# Tuning an antibody Fv against a four-helix bundle

An aspartate near the end of a helix stands out on our target, a four-helix bundle protein from Sphingobacteriaceae. In the starting model, an antibody Fv gathers heavy-chain loops around it. Every structure and binding effect here comes from computation, and none from measurement.

Target: MRDFKKLEVWKKSHELNLFVYSNLLPKFPLSEHQDLLSQTKKAAFAISSNIVKGCGKFREVDFALYLEAALGAVYELEFCCLLSSDLAYFNSDEQLKTTQLLDEVKAMLIGIIRKINNKRSAGDKRFSLTGL

Starting Fv: VH: QVQLTESGPGLVAPSQSLSITCTVSGFSLTGAAVHWVRQPPGKGLEWLVVIWSQGLTNYNSALKSRLSISKDNSKSQVFLKMNSLQTDDTAMYYCARIGRENYWGQGTTLTVSS VL: DIELTQSPATLSVTPGDSVSLSCRASQSVKDDLHWYQQKSHESPRLLIKYATQLESGIPSRFSGSGSGTDFTLSINSVETEDFGMYFCQQLSQLPYTFGGGTKLEIK

Predicted structure:
């Protein structure tokens, strides 16, 4: 049982979400509101949402599965931001800040997942999907 | 502080090749696309090509057989080549970021003349 | 390719007049249309992005309207520095074509 508000990875993901919602979403043209804006918003939200859901799990292996889902959402947000940067929706400072926050969350998630996997329960076989 | 600067040969004979360089500053080529646009004297603007941040390219189909674009991310340089030059390739050549963030170089003139 | 037709080709006005420039697309470009000003021997200057959004540092006498296929650039009370060429560009699909331009000149 975990309080998600005490996790550094959640705190950083919340900072990322505040930046996305406040600084990036307003930059999309109307033609993207049902498309790239929507995808970006959903990916950002899913990062924090999956960390929070994982905190409700009793088993560390189940926590790790939700952290892997959060990591998948980090990659999806990275893709959305790369595409947005190519279409020049964001300026250089916005791109730099987003990359910085994404990389910090990514590193924290990878670190926690690897730590859990290295300390696996006795006799439990690890999923090949976590080959990070 | 974003700047794009074109440099090229100025005068080229027909049937020869153009090579022009766009040098950028204030942003990284790994996180932005660069476009090329030309303008014949006294005429309109023609979009030529884009190179995307990760190296994919899209060409104006009318010119695709004669154009190639490449870049060196570490040097912050984008290279445009055009083969088999004709007199109607005489134009100002611009490199640009095009979108919500919009920045143009000052252009470089190419004259194709014997 | 999406063709952009600008009209009129030339517009002769006196400073202080209000004017409208037209750009028509051969198929819908949604709101993915930019307006540029170009003065002699200069690179294009963005005025309006995404049909209606005024670029930072552009005077408020410029405005854009329209969506889909019909777009208008309006200049309320033309000033002497406004004379020059005006181009529209669509960003809806490759190639990112330009209109043929409208020359705004002093009467």
């Amino acid at each position: 049982m975990r309080d998600f508000k005490k996790l550094e990875v959640w705190k950083k993901s919340h900072e990322l979400n505040l930046f996305v919602y406040s600084n990036l979403l307003p930059k999309f043209p109307l033609s993207e509101h049902q498309d790239l804006l929507s995808q970006t918003k959903k990916a950002a939200f899913a990062i924090s949402s999956n960390i929070v859901k994982g905190c409700g799990k009793f088993r560390e292996v189940d926590f790790a599965l939700y952290l892997e889902a959060a990591l998948g959402a980090v990659y999806e947000l990275e893709f959305c931001c790369l595409l947005s940067s190519d279409l020049a929706y964001f300026n250089s400072d916005e791109q730099l800040k987003t990359t910085q926050l994404l990389d910090e969350v990514k590193a924290m998630l990878i670190g926690i997942i690897r730590k859990i996997n290295n300390k696996r329960s006795a006799g439990d076989k690890r999923f090949s999907l976590t080959g990070l | 502080q974003v700047q794009l600067t074109e440099s090229g040969p100025g005068l080229v004979a027909p049937s020869q090749s153009l090579s022009i360089t766009c040098t950028v500053s204030g942003f990284s080529l790994t996180g932005a696309a660069v476009h090329w646009v030309r303008q014949p004297p006294g005429k309109g603007l023609e979009w030529l090509v884009v190179i995307w941040s990760q190296g994919l390219t899209n060409y104006n189909s009318a010119l695709k057989s004669r154009l190639s674009i490449s870049k060196d991310n570490s040097k912050s340089q984008v290279f445009l080549k055009m083969n088999s030059l004709q007199t109607d390739d005489t134009a100002m050549y611009y490199c640009a970021r095009i979108g919500r963030e919009n920045y143009w170089g000052q252009g470089t003139t190419l004259t194709v003349s014997s | 390719d999406i063709e952009l037709t600008q009209s009129p080709a030339t517009l002769s006005v006196t400073p202080g007049d209000s004017v409208s420039l037209s750009c028509r697309a051969s198929q819908s470009v949604k709101d993915d249309l930019h307006w540029y000003q170009q003065k002699s021997h200069e690179s294009p200057r963005l005025l309006i992005k995404y049909a209606t959004q005024l670029e930072s540092g552009i005077p408020s006498r410029f405005s854009g309207s329209g969506s889909g296929t019909d777009f208008t650039l309006s200049i309320n009370s033309v000033e002497t520095e406004d004379f020059g060429m005006y181009f529209c560009q669509q960003l809806s699909q490759l190639p990112y074509t330009f209109g043929g331009g409208t020359k705004l000149e002093i009467k």

Binder residues are marked HC (heavy chain) or LC (light chain), numbered sequentially along each chain; unmarked residues are the target's. That aspartate is Asp86, held by HC Ala33, HC Trp52 and HC Ser53. CDR-H3 meets the loop from Ala88 to Asn91, and the light chain covers Pro29 to Ser31. Each variant is built on the best design so far, the template, and compared with it.

1. Q: Would HC p.Gln54Met + HC p.Glu101Val + LC p.Asp31Asn loosen the grip on the target? A: No, the predicted grip tightens, and this becomes the template. In CDR-H3, HC Val101 keeps the glutamate's backbone hydrogen bond to Ala88 and adds packing there, while HC Arg100 gains bonds to Glu94 and the Tyr89 backbone. HC Met54 rests on Leu82 as the glutamine did. LC Asn31 gives up hydrogen bonds to Leu30 and Ser31. No single swap can claim the gain.

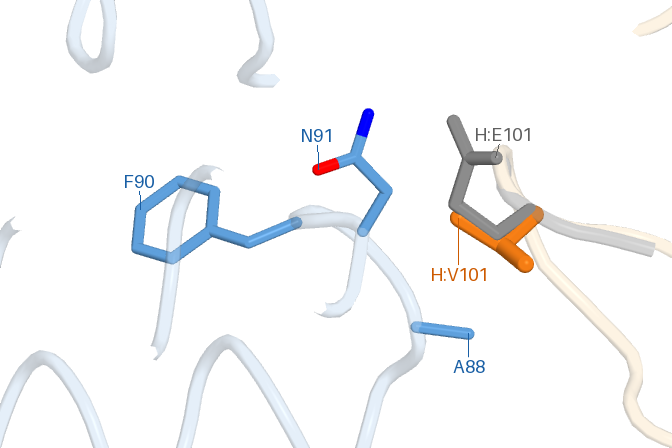
HC p.Glu101Val beside Ala88, Phe90 and Asn91, with the old side chain gray, the new one orange and target residues blue. The close-ups each come from a single predicted structure, whose polar contacts are dashed; the text goes by what most predictions agree on, which may be fewer bonds.

2. Q: Is HC p.Gly31Arg + HC p.Gly99Arg + LC p.Tyr50Arg likely to gain or lose affinity? A: Likely to lose a great deal. The model cannot place this variant reliably. The glycines grazed Ser85 and Gln95 (CDR-H1) and Leu87 and Ala88 (CDR-H3), and the tyrosine lay against Pro29. Long, charged arginines may crowd these spots.

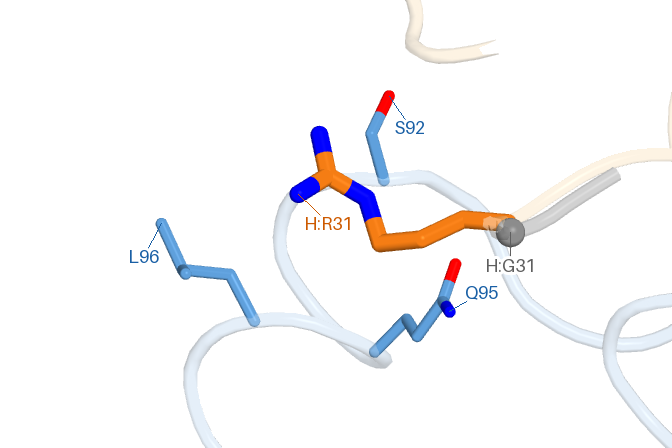
HC p.Gly31Arg overlaid on the template's pose, near Ser92, Gln95 and Leu96.

3. Q: Does HC p.Val101Glu enhance binding? A: No, it sharply reduces predicted binding. The glutamate keeps the Ala88 backbone bond and the Asn91 contact but stops packing against Ala88. That seems too little to explain the drop; perhaps an acid is unwelcome near Glu94. This lone reversal supports the valine's part in the first gain.

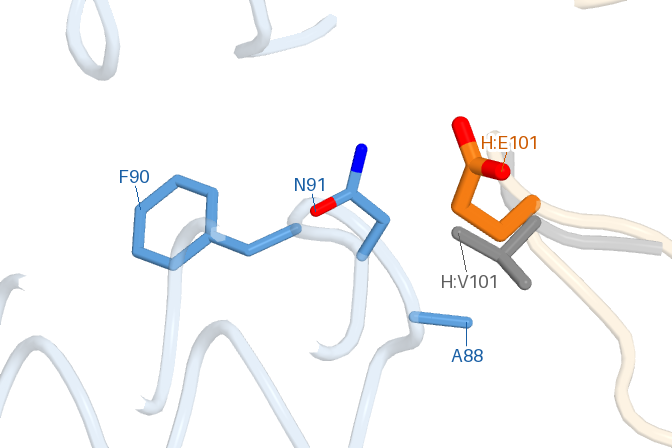
HC p.Val101Glu with Ala88, Phe90 and Asn91.

4. Q: May I ask whether HC p.Ala33Ser + HC p.Ile98Tyr + HC p.Arg100Lys is bad news? A: Yes, very bad news for predicted binding, with no dependable pose. The alanine touched Asp86, the isoleucine skimmed Leu87 and Ala88, and the arginine linked Lys27, Ala88, Tyr89 and Glu94. Lysine keeps the charge but lacks arginine's broad bonding group, one possible cause among these swaps.

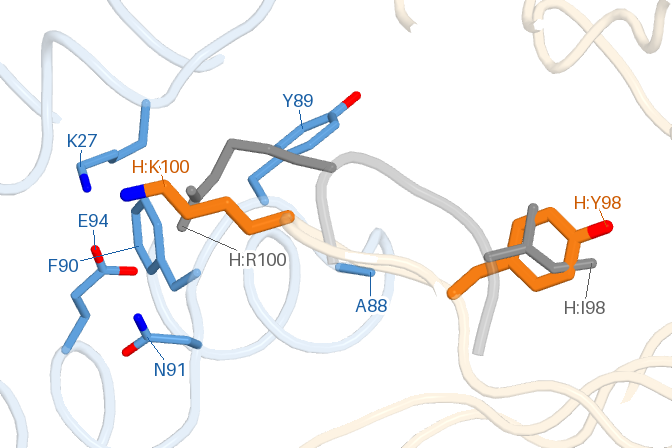
HC p.Arg100Lys and HC p.Ile98Tyr overlaid on the template's pose, near Lys27, Tyr89 and Glu94.

5. Q: Does LC p.Asn31Asp + LC p.Leu91Ile damage binding? A: It does; modelled binding suffers badly, and the pose becomes uncertain. The CDR-L1 asparagine lay against Leu30, while the CDR-L3 leucine had no lasting target contact. The new aspartate adjoins LC Asp32, but so did the starting one, so the contacts leave this unexplained.

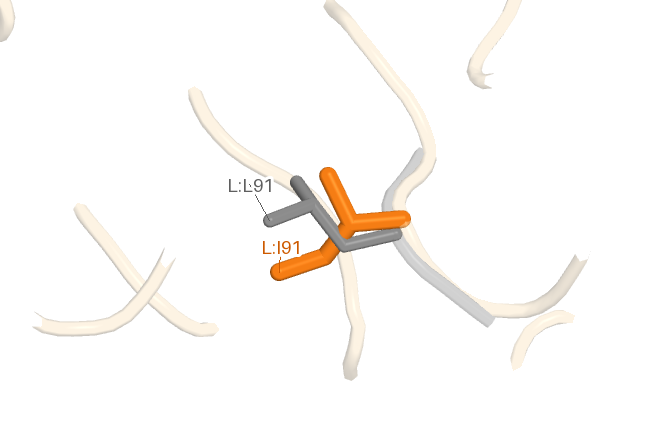
LC p.Leu91Ile overlaid on the template's pose, with no target residue close enough to draw.

6. Q: Would LC p.Asp32Gly loosen the grip? A: No, the computed grip tightens, and the swap joins the template. The aspartate's hydrogen bond to Ser31 disappears, and glycine makes no stable contact, but LC Asn31 now bonds to Ser31 instead. Removing the side chain may let CDR-L1 settle more comfortably.

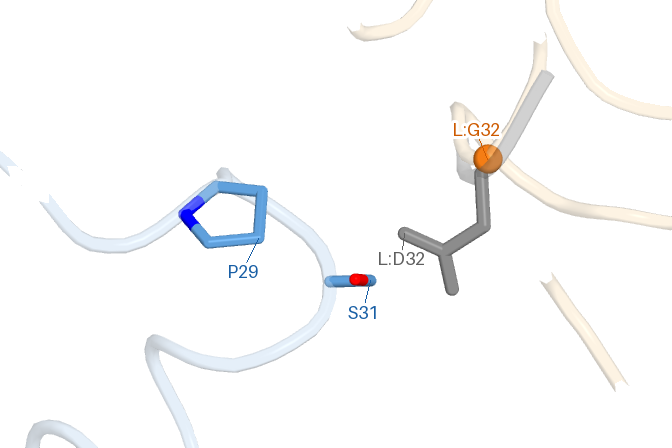
LC p.Asp32Gly near Pro29 and Ser31.

7. Q: Is HC p.Ser53Lys + HC p.Arg97Trp + HC p.Gly99Leu likely to gain or lose affinity? A: Likely to lose heavily, and no convincing pose emerges. The CDR-H2 serine bonded to Asp86 through both backbone and side chain; the two CDR-H3 residues only brushed the stretch from Ser85 to Ala88. Lysine complements Asp86 in charge, but all three replacements are bulkier and may not fit.

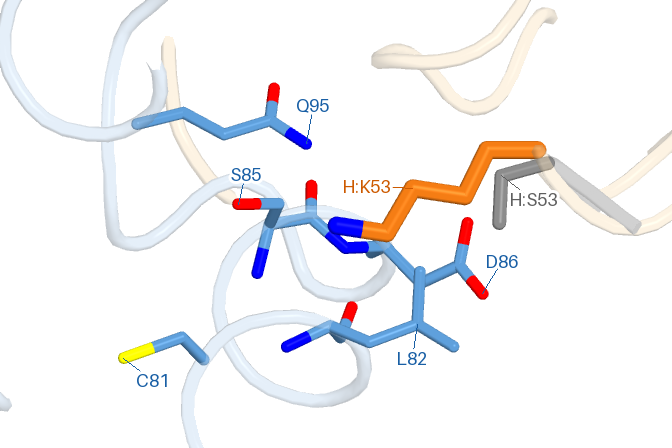
HC p.Ser53Lys overlaid on the template's pose, near Leu82, Ser85 and Asp86.

8. Q: Does HC p.Ile98Leu + HC p.Gly99Lys enhance binding? A: No, predicted binding falls. Both original residues skimmed Leu87 and Ala88. The leucine drifts out of contact, while the lysine presses against both and hydrogen-bonds to Tyr89. Those additions don't explain a loss; CDR-H3 may depend on glycine's flexibility or isoleucine's shape.

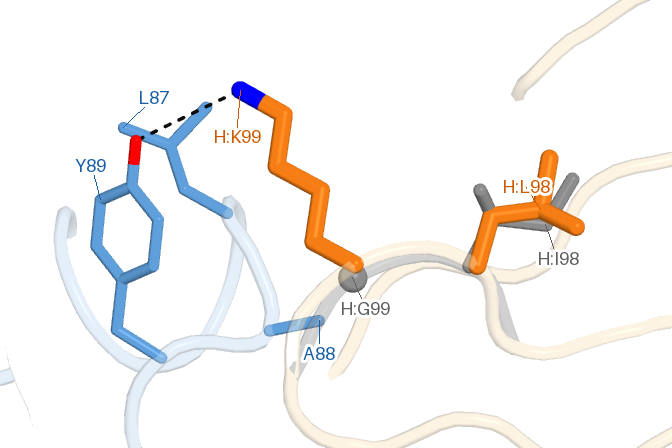
HC p.Gly99Lys and HC p.Ile98Leu beside Leu87, Ala88 and Tyr89.

9. Q: Is HC p.Ala33Tyr + HC p.Ser53Asn bad news for binding? A: Yes, the prediction is far worse and offers no trustworthy pose. Both swaps enlarge small residues that meet Asp86, the alanine by packing and the serine by hydrogen bonding. Space around that aspartate is probably tight.

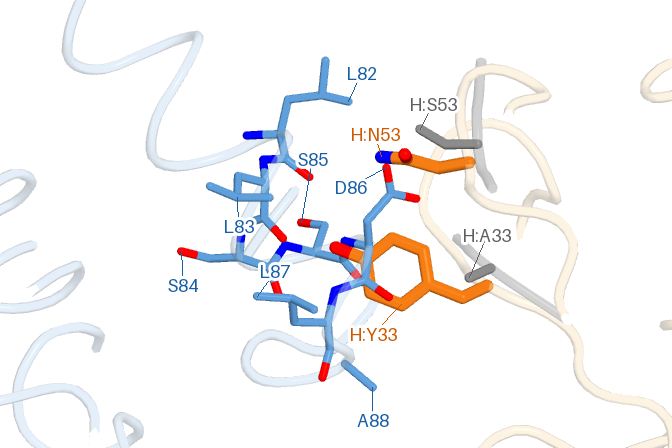
HC p.Ser53Asn and HC p.Ala33Tyr overlaid on the template's pose, along Leu82 to Ala88.

10. Q: Does LC p.Asn31Ser + LC p.Tyr50Ile damage binding? A: It does; expected binding drops steeply, with no settled pose. The asparagine bonded to Ser31, and the CDR-L2 tyrosine spanned Pro29 and Tyr89. Serine is shorter and isoleucine lacks a flat ring, so both footholds may slip.

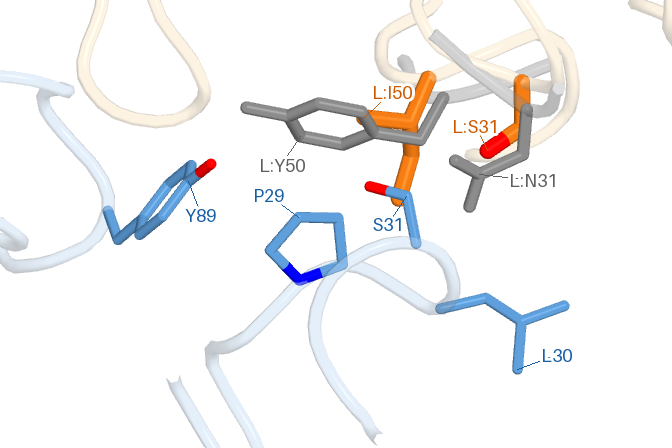
LC p.Tyr50Ile and LC p.Asn31Ser with Pro29, Leu30, Ser31 and Tyr89.

11. Q: Would LC p.Tyr50Asn loosen the grip? A: Yes, the modelled grip loosens. Asparagine still touches Pro29 but no longer reaches Tyr89. With only this swap in play, the result suggests that the aromatic ring earns its place by bridging the two.

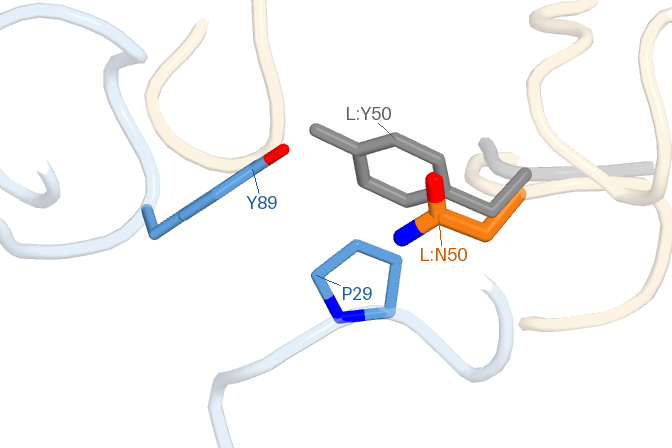
LC p.Tyr50Asn with Pro29 and Tyr89.

12. Q: Is HC p.Gly31Ala + HC p.Ala32Tyr + HC p.Gly99Asn likely to gain or lose affinity? A: Likely to lose a lot. These positions previously just grazed the target, as HC Ala31 still does. HC Tyr32 now bonds to the backbone from Phe90 to Ser92, HC Asn99 to that of Leu87, and HC Ala33 to Asp86. Meanwhile LC Asn31 lets go of Ser31. The richer heavy-chain contacts may come at the cost of strain or a shifted light chain.

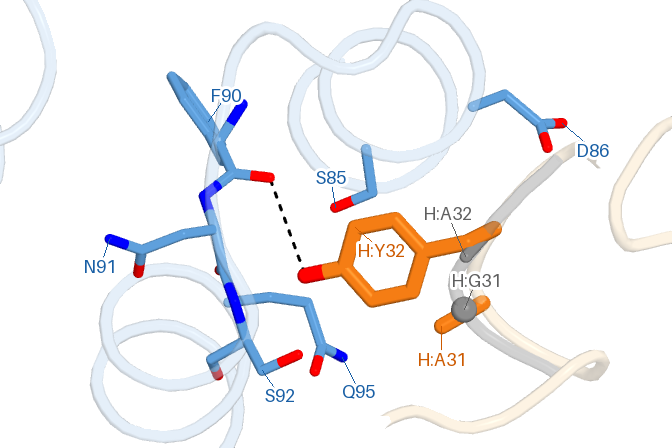
HC p.Ala32Tyr and HC p.Gly31Ala near Ser85, Asn91, Ser92 and Gln95.

13. Q: Does HC p.Met54Val + LC p.Asn31Asp enhance binding? A: Yes, predicted binding improves, and both swaps enter the template. The valine, like the methionine by now, only brushes Leu82. The aspartate keeps the Ser31 bond and adds backbone bonds to Leu30 and Ser31. A carboxylate suits backbone NH groups, perhaps especially with the neighboring acid gone, though the valine may also contribute.

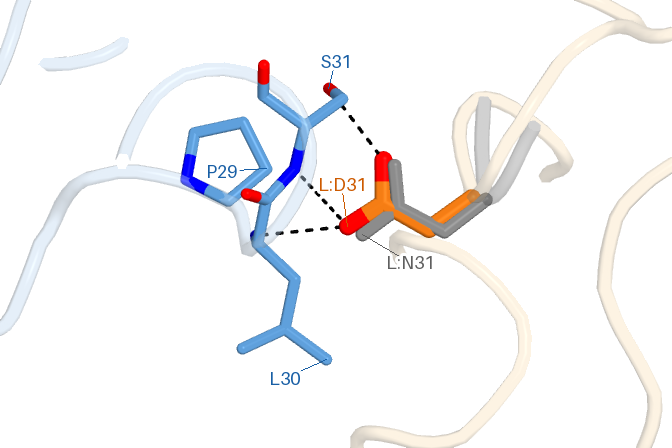
LC p.Asn31Asp with Pro29, Leu30 and Ser31.

14. Q: Is HC p.Val101Glu + LC p.Leu91Ile bad news for binding? A: Yes, computed binding weakens. The isoleucine stays clear of the target, as the leucine did. The glutamate keeps the valine's contacts and adds Phe90, and CDR-H1 gains backbone bonds to Ser92 and Gln95. However, HC Arg100 loses its bonds to Glu94 and Tyr89, possibly distracted by the adjacent acid.

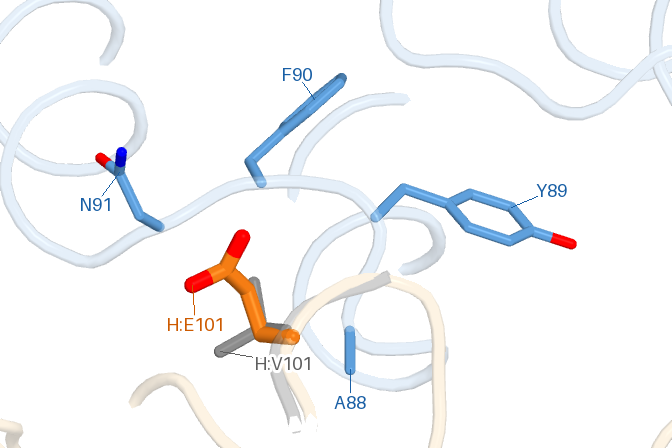
HC p.Val101Glu beside Ala88, Tyr89, Phe90 and Asn91.

15. Q: Does HC p.Phe27His + HC p.Arg100Tyr + HC p.Val101Tyr damage binding? A: It does; predicted binding suffers. The histidine bonds to Gln95 where the phenylalanine merely skimmed Ser92, and HC Tyr101 reaches beyond the valine to bond with Lys27 and Glu94. HC Tyr100 keeps the arginine's packing but forfeits the Glu94 salt bridge and the Tyr89 backbone bond, which may outweigh those additions.

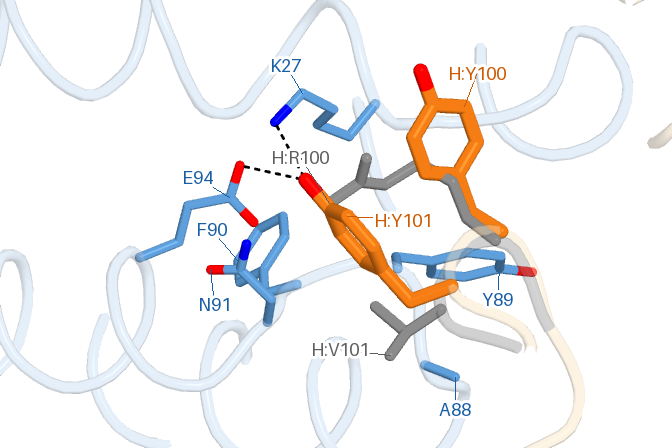
HC p.Val101Tyr and HC p.Arg100Tyr with Lys27, Tyr89, Asn91 and Glu94.

The best design is variant 13, which differs from the start by HC p.Gln54Val + HC p.Glu101Val + LC p.Asp32Gly. It is predicted to bind far better, with a confidently modelled interface.

Final Fv: VH: QVQLTESGPGLVAPSQSLSITCTVSGFSLTGAAVHWVRQPPGKGLEWLVVIWSVGLTNYNSALKSRLSISKDNSKSQVFLKMNSLQTDDTAMYYCARIGRVNYWGQGTTLTVSS VL: DIELTQSPATLSVTPGDSVSLSCRASQSVKDGLHWYQQKSHESPRLLIKYATQLESGIPSRFSGSGSGTDFTLSINSVETEDFGMYFCQQLSQLPYTFGGGTKLEIK

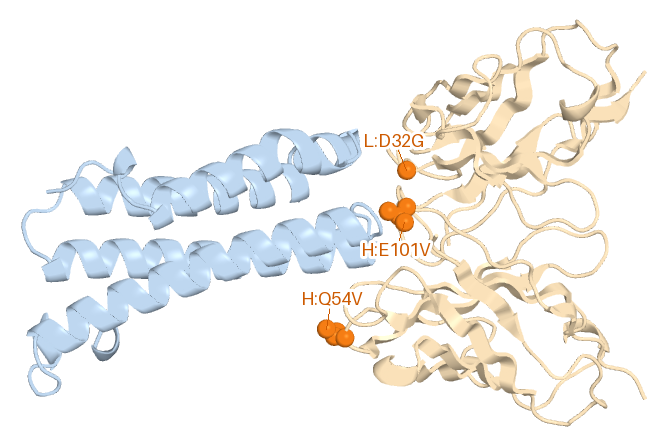
The final complex, target pale blue and binder pale orange, with side chains that differ from the start as orange spheres.

For this target, the predictions favor small HC Ala33 and HC Ser53 around Asp86, with HC Trp52 covering Asp86 and Leu87. In CDR-H3, they favor HC Arg100 reaching Glu94 and a compact, nonpolar HC Val101, both bonded to the Ala88 backbone. On the light chain, they favor aromatic LC Tyr50 across Pro29 and Tyr89, and LC Asp31 bonding to Leu30 and Ser31, with glycine at LC 32.

They disfavor glutamate at HC 101 and loss of the ring at LC 50. Larger residues at HC 31, HC 33, HC 53 and HC 99 also fare poorly, though only combinations test them. Extra contacts alone are an unreliable guide, since several variants add hydrogen bonds and are still predicted to bind less well.